Side-chain replacements in a minibinder against a FecR domain protein

The target is a FecR protein domain-containing protein from Alphaproteobacteria.

Target sequence: MVKQAQGFPAASVGIQVPVGRIAAGRSRWQTVLQARDTPMVYRLHAIDGLIVEVDGAARMIHADPGASVDVQAKKIRVKAATGSGGHVAQGWYVLVS

Starting binder sequence: SILNQVMVLAQQAHRLKSAADTEAVRRKKREILASARGLEAQLDDDPDDRYFYRRVVAFIERATA

A model of the two together, with the target as the first chain:
Amino acid sequence: MVKQAQGFPAASVGIQVPVGRIAAGRSRWQTVLQARDTPMVYRLHAIDGLIVEVDGAARMIHADPGASVDVQAKKIRVKAATGSGGHVAQGWYVLVS
Amino acid sequence: SILNQVMVLAQQAHRLKSAADTEAVRRKKREILASARGLEAQLDDDPDDRYFYRRVVAFIERATA
């Protein structure tokens, strides 16, 4: 016997995929995830280079242009990496879980 | 919005990167890329939006190659 519908819960509830654009300057942080009590997993896609602040100043990640990084955190902010070109660094994010 | 749609297509392409290399998967990859490229006609002339769109399509091209 095959378990059908139980293996595809997202399809049975009508999918909303939380995505968002990153357009971050060098001077100001853009919030991807506002502080929460429970960690979330976000996938960040850098088009241009990004600096990612995880859970405040506790951890900083440098995402090179074209990189994808999964971040589990209660708070996520991003800004343009130095030398990212143009006026703002572009990218996007996806809530994974 | 059009930019949301292309980001959703990019996520679909990303999920297929690790899928088995079957004819069905290859067909779906081609369909995703064609859909993403077809959105260009609906995109306005804002240069930042067009830059973002082109870079997301480039991501999809790499993910579906």

All structures and effects described here come from computation and interface scoring, not from experiment.

1. The candidate Y51N+V56A is predicted to be strongly deleterious relative to the starting design. In the binder's third helix, Tyr51 lies against target Ile47 and Gln90 and hydrogen-bonds to target Asp48, while Val56 touches target Trp92. With both shortened, no reliable complex is modelled. Lost nonpolar surface is a likely cause, though the two effects cannot be separated.

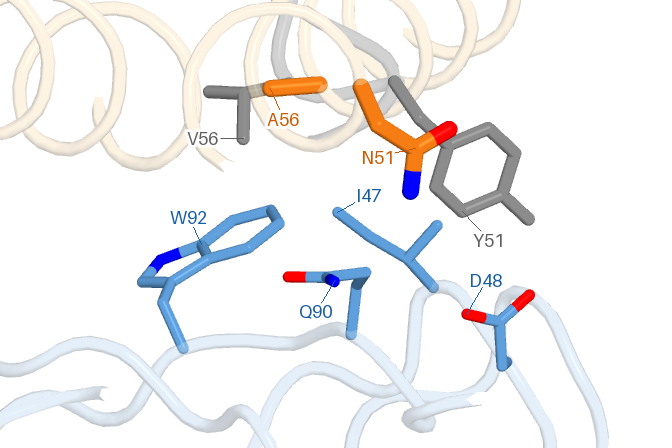
Y51N+V56A beside target Ile47, Asp48, Gln90 and Trp92, with old side chains in gray, new ones in orange and target residues in blue. Dashes in these pictures mark polar contacts in a single prediction; the discussion ignores those that don't recur across predictions.

2. F59Y greatly underperforms the starting design in silico. Phe59, further along the third helix, rests against target His45 and Trp92, whereas the tyrosine variant has no convincing placement. The only addition is a hydroxyl group, which suggests that this site lacks either the room or a hydrogen-bonding partner for it.

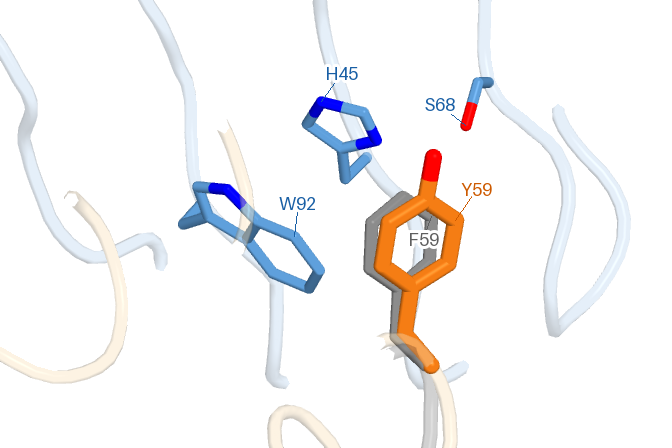
F59Y laid onto the earlier design's pose, with target His45, Ser68 and Trp92.

3. D48Q+F52I is far inferior to the starting design by the score. In the third helix, binder Asp48 makes a backbone hydrogen bond with target Arg21, and Phe52 sits among target Arg21, Ile47 and Trp92. The candidate cannot be positioned with confidence. Branched isoleucine may substitute poorly for a flat ring, although the glutamine could also contribute.

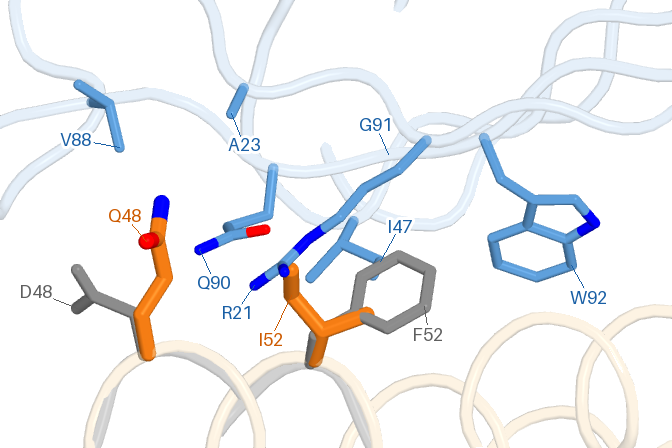
D48Q+F52I superimposed on the earlier pose, near target Arg21, Ile47, Gln90 and Trp92.

4. D48G+D49E underperforms the starting design in silico. Binder Asp48 and Asp49 hold target Arg21 through a backbone hydrogen bond and a salt bridge, respectively, but Gly48 and Glu49 only graze it. Binder Ala10 also loses contact with target Trp92. Glutamate preserves the charge, so its extra length, the flexibility of glycine, or both may upset the pairing.

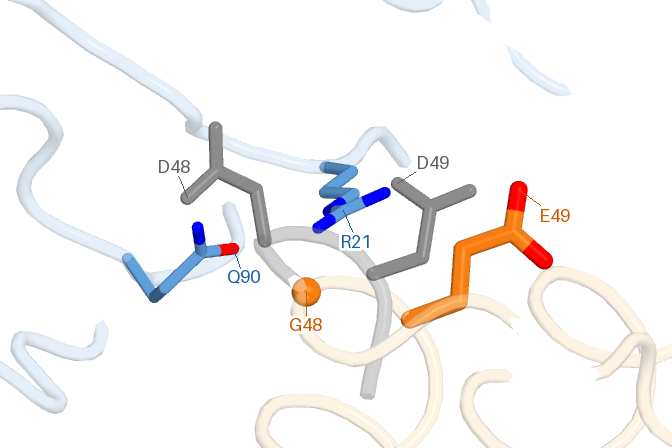
D48G+D49E with target Arg21 and Gln90.

5. F52A is predicted to be highly deleterious, and the starting design stays in place. Alanine removes the ring that contacts target Arg21, Ile47 and Trp92, and no dependable binding mode remains. This single replacement implies that the Phe52 side chain is a major support of the interface.

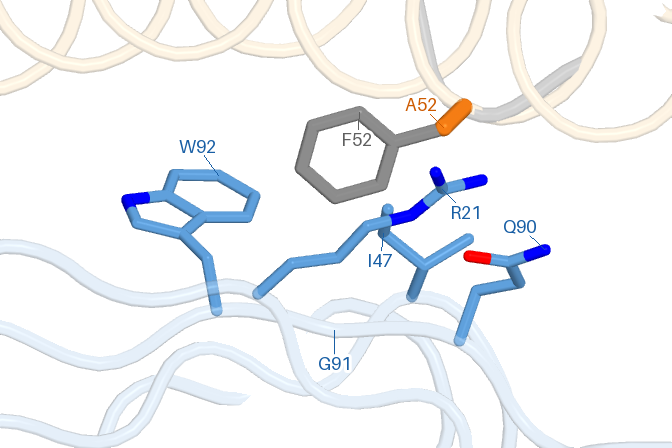
F52A on the earlier pose, among target Arg21, Ile47, Gln90, Gly91 and Trp92.

6. D48Y outperforms the starting design in silico and is carried forward as the best design so far. The backbone hydrogen bond at binder position 48 moves from target Arg21 to Gln90. Binder Leu3 and Met7 gain contact with target Arg21, and binder Tyr51 settles against target Asp48. The benefit may come from these scattered adjustments more than from the new ring itself.

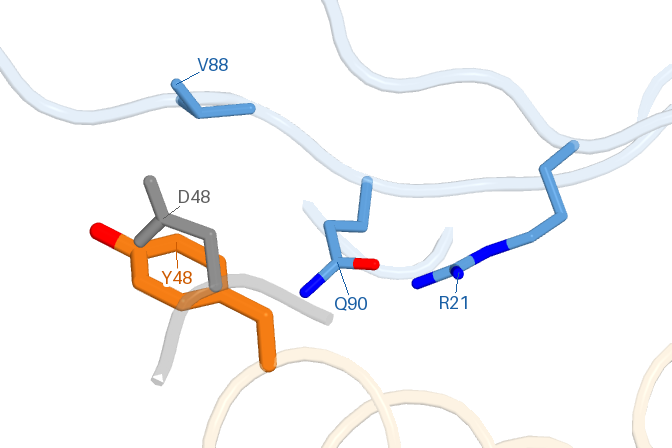
D48Y with target Arg21, Val88 and Gln90.

7. F52W, added to the D48Y design, is far inferior to it by the score. Phenylalanine fits against target Arg21, Ile47 and Trp92, but with tryptophan the binder's placement becomes uncertain. Aromatic character alone appears insufficient, and the double ring is probably too large for this space.

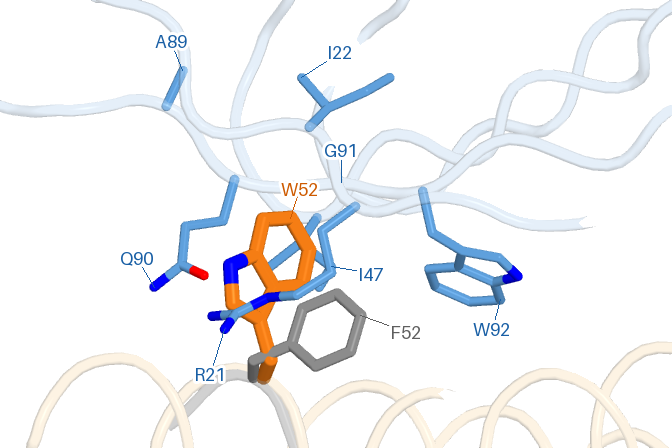
F52W overlaid on the earlier pose, near target Arg21, Ile47, Gln90 and Trp92.

8. L3Y is predicted to be strongly deleterious compared with the best design so far. Leu3, near the beginning of the first helix, leans on target Arg21, and the tyrosine variant yields no trustworthy complex. A longer, rigid side chain may crowd this arginine, which several other binder residues also contact.

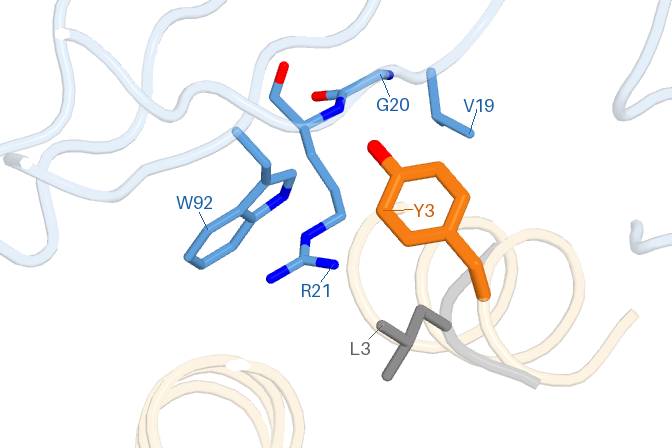
L3Y on the earlier pose, with target Val19, Gly20, Arg21 and Trp92.

9. R55Q underperforms the D48Y design by a wide margin in silico. Arg55 in the third helix lies against target Ile47, a reminder that arginine offers a long nonpolar stem as well as a charge. Glutamine is shorter and neutral, and either difference could explain why the candidate has no well-defined position on the target.

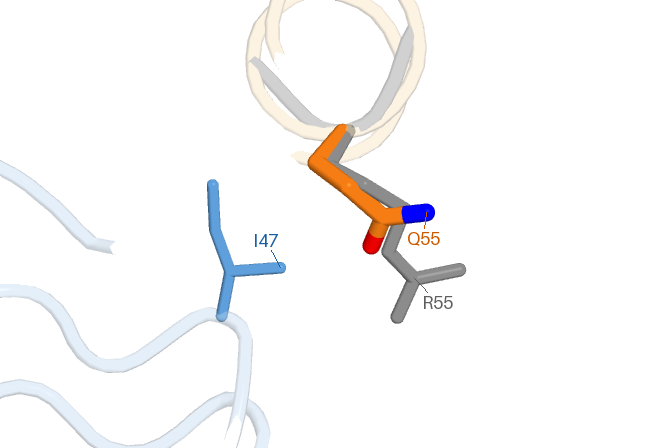
R55Q placed on the earlier pose, beside target Ile47.

10. By the score, F52M is much inferior to the best design so far. Methionine is hydrophobic, yet no credible arrangement replaces the one in which Phe52 meets target Arg21, Ile47 and Trp92. A flexible chain presumably cannot supply the broad, rigid face of a phenyl ring.

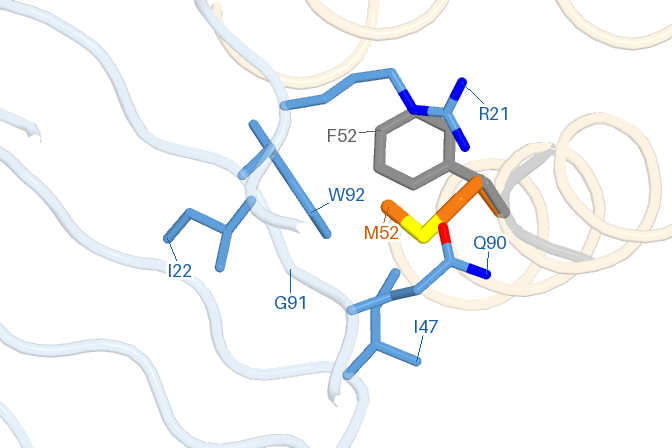
F52M superimposed on the earlier pose, near target Arg21, Ile47, Gln90 and Trp92.

11. F52H is predicted to be severely deleterious in the D48Y design. Histidine offers a flat ring for the site between target Arg21, Ile47 and Trp92, but it is smaller and more polar, and the modelled complex is unreliable. Together with alanine, tryptophan and methionine, it suggests that this position needs the size, shape and nonpolar character of phenylalanine at once.

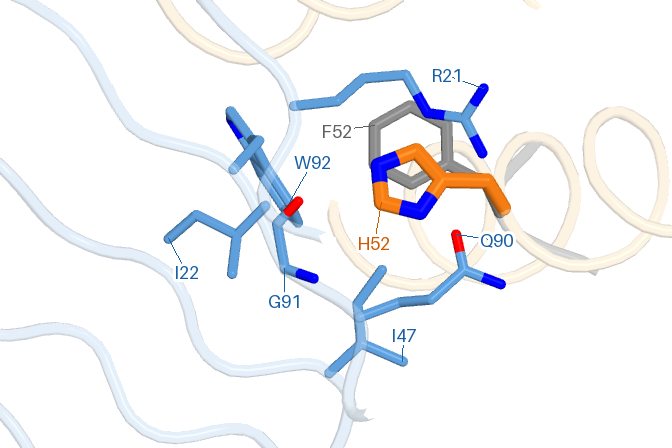
F52H laid onto the earlier pose, near target Arg21, Ile47, Gln90 and Trp92.

12. V8E+F59Y greatly underperforms the best design so far in silico. Val8 in the first helix only brushes target Val19, while binder Phe59 contacts target His45 and Trp92. The candidate cannot be placed reliably. F59Y has the same effect alone in the starting design and may suffice here, so little can be concluded about glutamate at position 8.

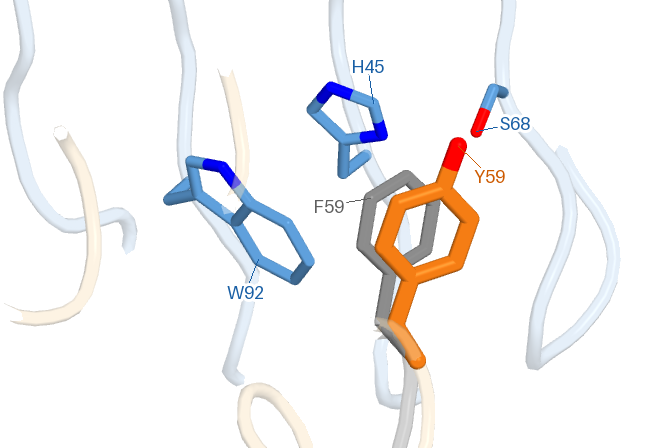
F59Y overlaid on the earlier pose, with target His45, Ser68 and Trp92.

13. Q11D+H14Q is far superior to the D48Y design by the score, and both replacements are carried forward. Beforehand, Gln11 and His14 in the first helix each hydrogen-bond to target Arg43. Asp11 now forms a salt bridge with that arginine, adds a hydrogen bond to target His45 and keeps the contact with target Val94, while Gln14 lies against target His45 and Ser68. The binder shifts: its Asn4 reaches target Val19, its Met7 gains a backbone hydrogen bond to target Trp92, and its Arg15 approaches the like-charged Arg43. In exchange, binder Leu3 and Tyr51 leave target Arg21 and Ile47, respectively, and Tyr48 loses its bond to target Gln90. The new charge pair is a plausible source of the gain, but neither replacement is tested alone.

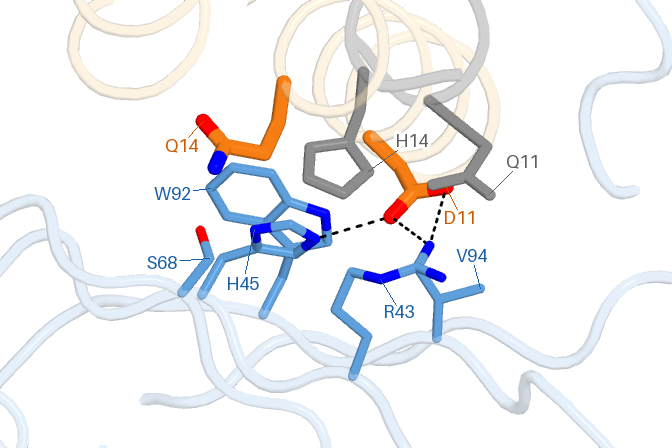
Q11D+H14Q with target Arg43, His45, Ser68, Trp92 and Val94.

14. D11A+R15A is predicted to be deleterious relative to the best design so far, now Q11D+H14Q+D48Y. Neither alanine keeps a stable contact, so the links from Asp11 to target Arg43, His45 and Val94 vanish, along with the contact of Arg15 with Arg43. The binder shifts, regaining some earlier contacts but losing those of its Asn4 with Val19 and its Gln14 with His45, as well as the Met7 backbone bond. Any relief of repulsion between the arginines seems too small to offset these losses.

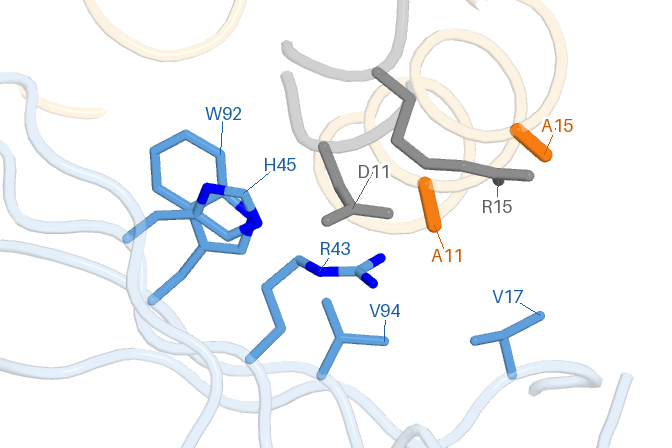
D11A+R15A with target Val17, Arg43, His45, Trp92 and Val94.

15. Y48A is predicted to be neutral, and the best design so far keeps its tyrosine. In that design, Tyr48 rests on target Arg21 and makes a backbone hydrogen bond with it. Alanine gives up the packing but preserves the bond. The ring thus appears dispensable in this pose, and the earlier benefit of D48Y may owe something to the removal of aspartate.

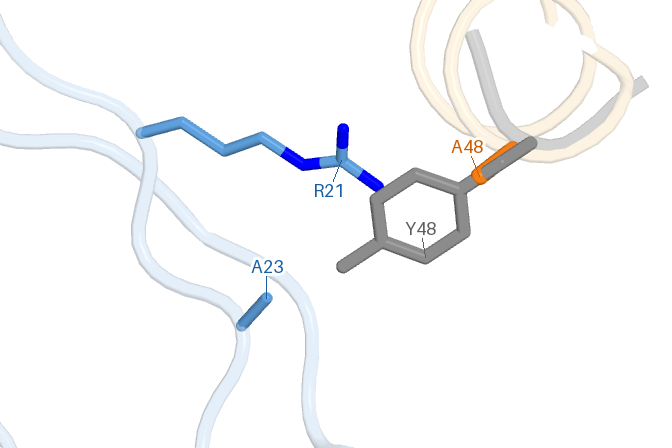
Y48A with target Arg21 and Ala23.

16. M7Y+D11N is far inferior by the score to the best design so far. Met7 in the first helix spreads across target Val19, Gly20, Arg21 and Trp92, and Asp11 pairs with target Arg43. With both replaced, no secure placement emerges. Tyrosine may be too bulky for the methionine site, and neutral asparagine cannot form the salt bridge, so either could be responsible.

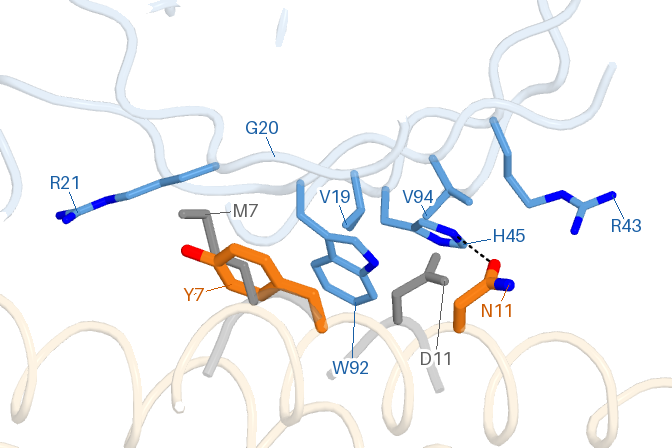
M7Y+D11N on the earlier pose, near target Val19, Arg21, Arg43, His45 and Trp92.

17. M7Q+K28R heavily underperforms the best design so far in silico. Gln7 retains contact with target Val19 and Trp92, including the backbone hydrogen bond, but loses target Gly20 and Arg21. A new hydrogen bond from binder Gln14 to target Ser68 does not compensate. Position 28, in the second helix, has no lasting target contact as lysine or arginine, so the polar replacement of Met7 is the likelier cause, although it is not isolated.

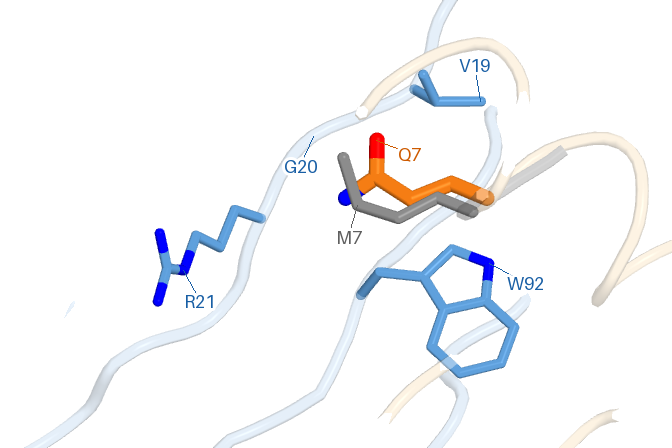
M7Q with target Val19, Gly20, Arg21 and Trp92.

The best design overall is candidate 13, which carries Q11D+H14Q+D48Y. It is far superior to the starting design by the score, and its interface is predicted with confidence.

Final binder sequence: SILNQVMVLADQAQRLKSAADTEAVRRKKREILASARGLEAQLDDDPYDRYFYRRVVAFIERATA

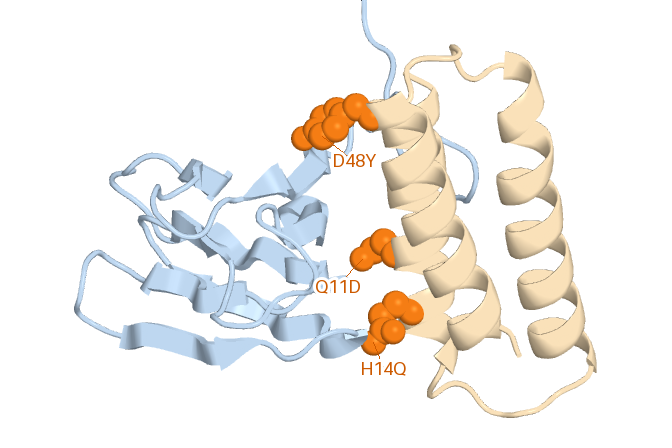
The whole final complex, with the target in pale blue, the binder in pale orange and the side chains that differ from the start as orange spheres.

The predictions favor a binder whose first and third helices cover target Trp92 with nonpolar side chains and offer a carboxylate to each of target Arg21 and Arg43. On the first helix, this means a flexible, hydrophobic Met7 across target Val19, Gly20, Arg21 and Trp92, with Ala10 also against the tryptophan. Asp11 and Gln14 are favored as a pair, the first engaging target Arg43 and His45 and the second lying on target His45 and Ser68.

On the third helix, the predictions favor phenylalanine at both 52 and 59. In the final model Phe52 contacts target Arg21 and Gln90, and Phe59 contacts target Trp92. Binder Asp49 pairs with target Arg21, Tyr51 rests on target Gln90, and Arg55 lies against target Ile47 while forming a salt bridge with target Asp48. Binder position 48 makes a backbone hydrogen bond and accepts tyrosine or alanine about equally.

The replacements most clearly disfavored are smaller, larger, more flexible or more polar residues at 52, a hydroxyl on the ring at 59, glutamine at 55 and tyrosine at 3. Paired replacements also argue, less directly, against an aromatic or polar residue at 7, removing the charge at 11, combining glycine at 48 with glutamate at 49, and shortening 51 and 56 together.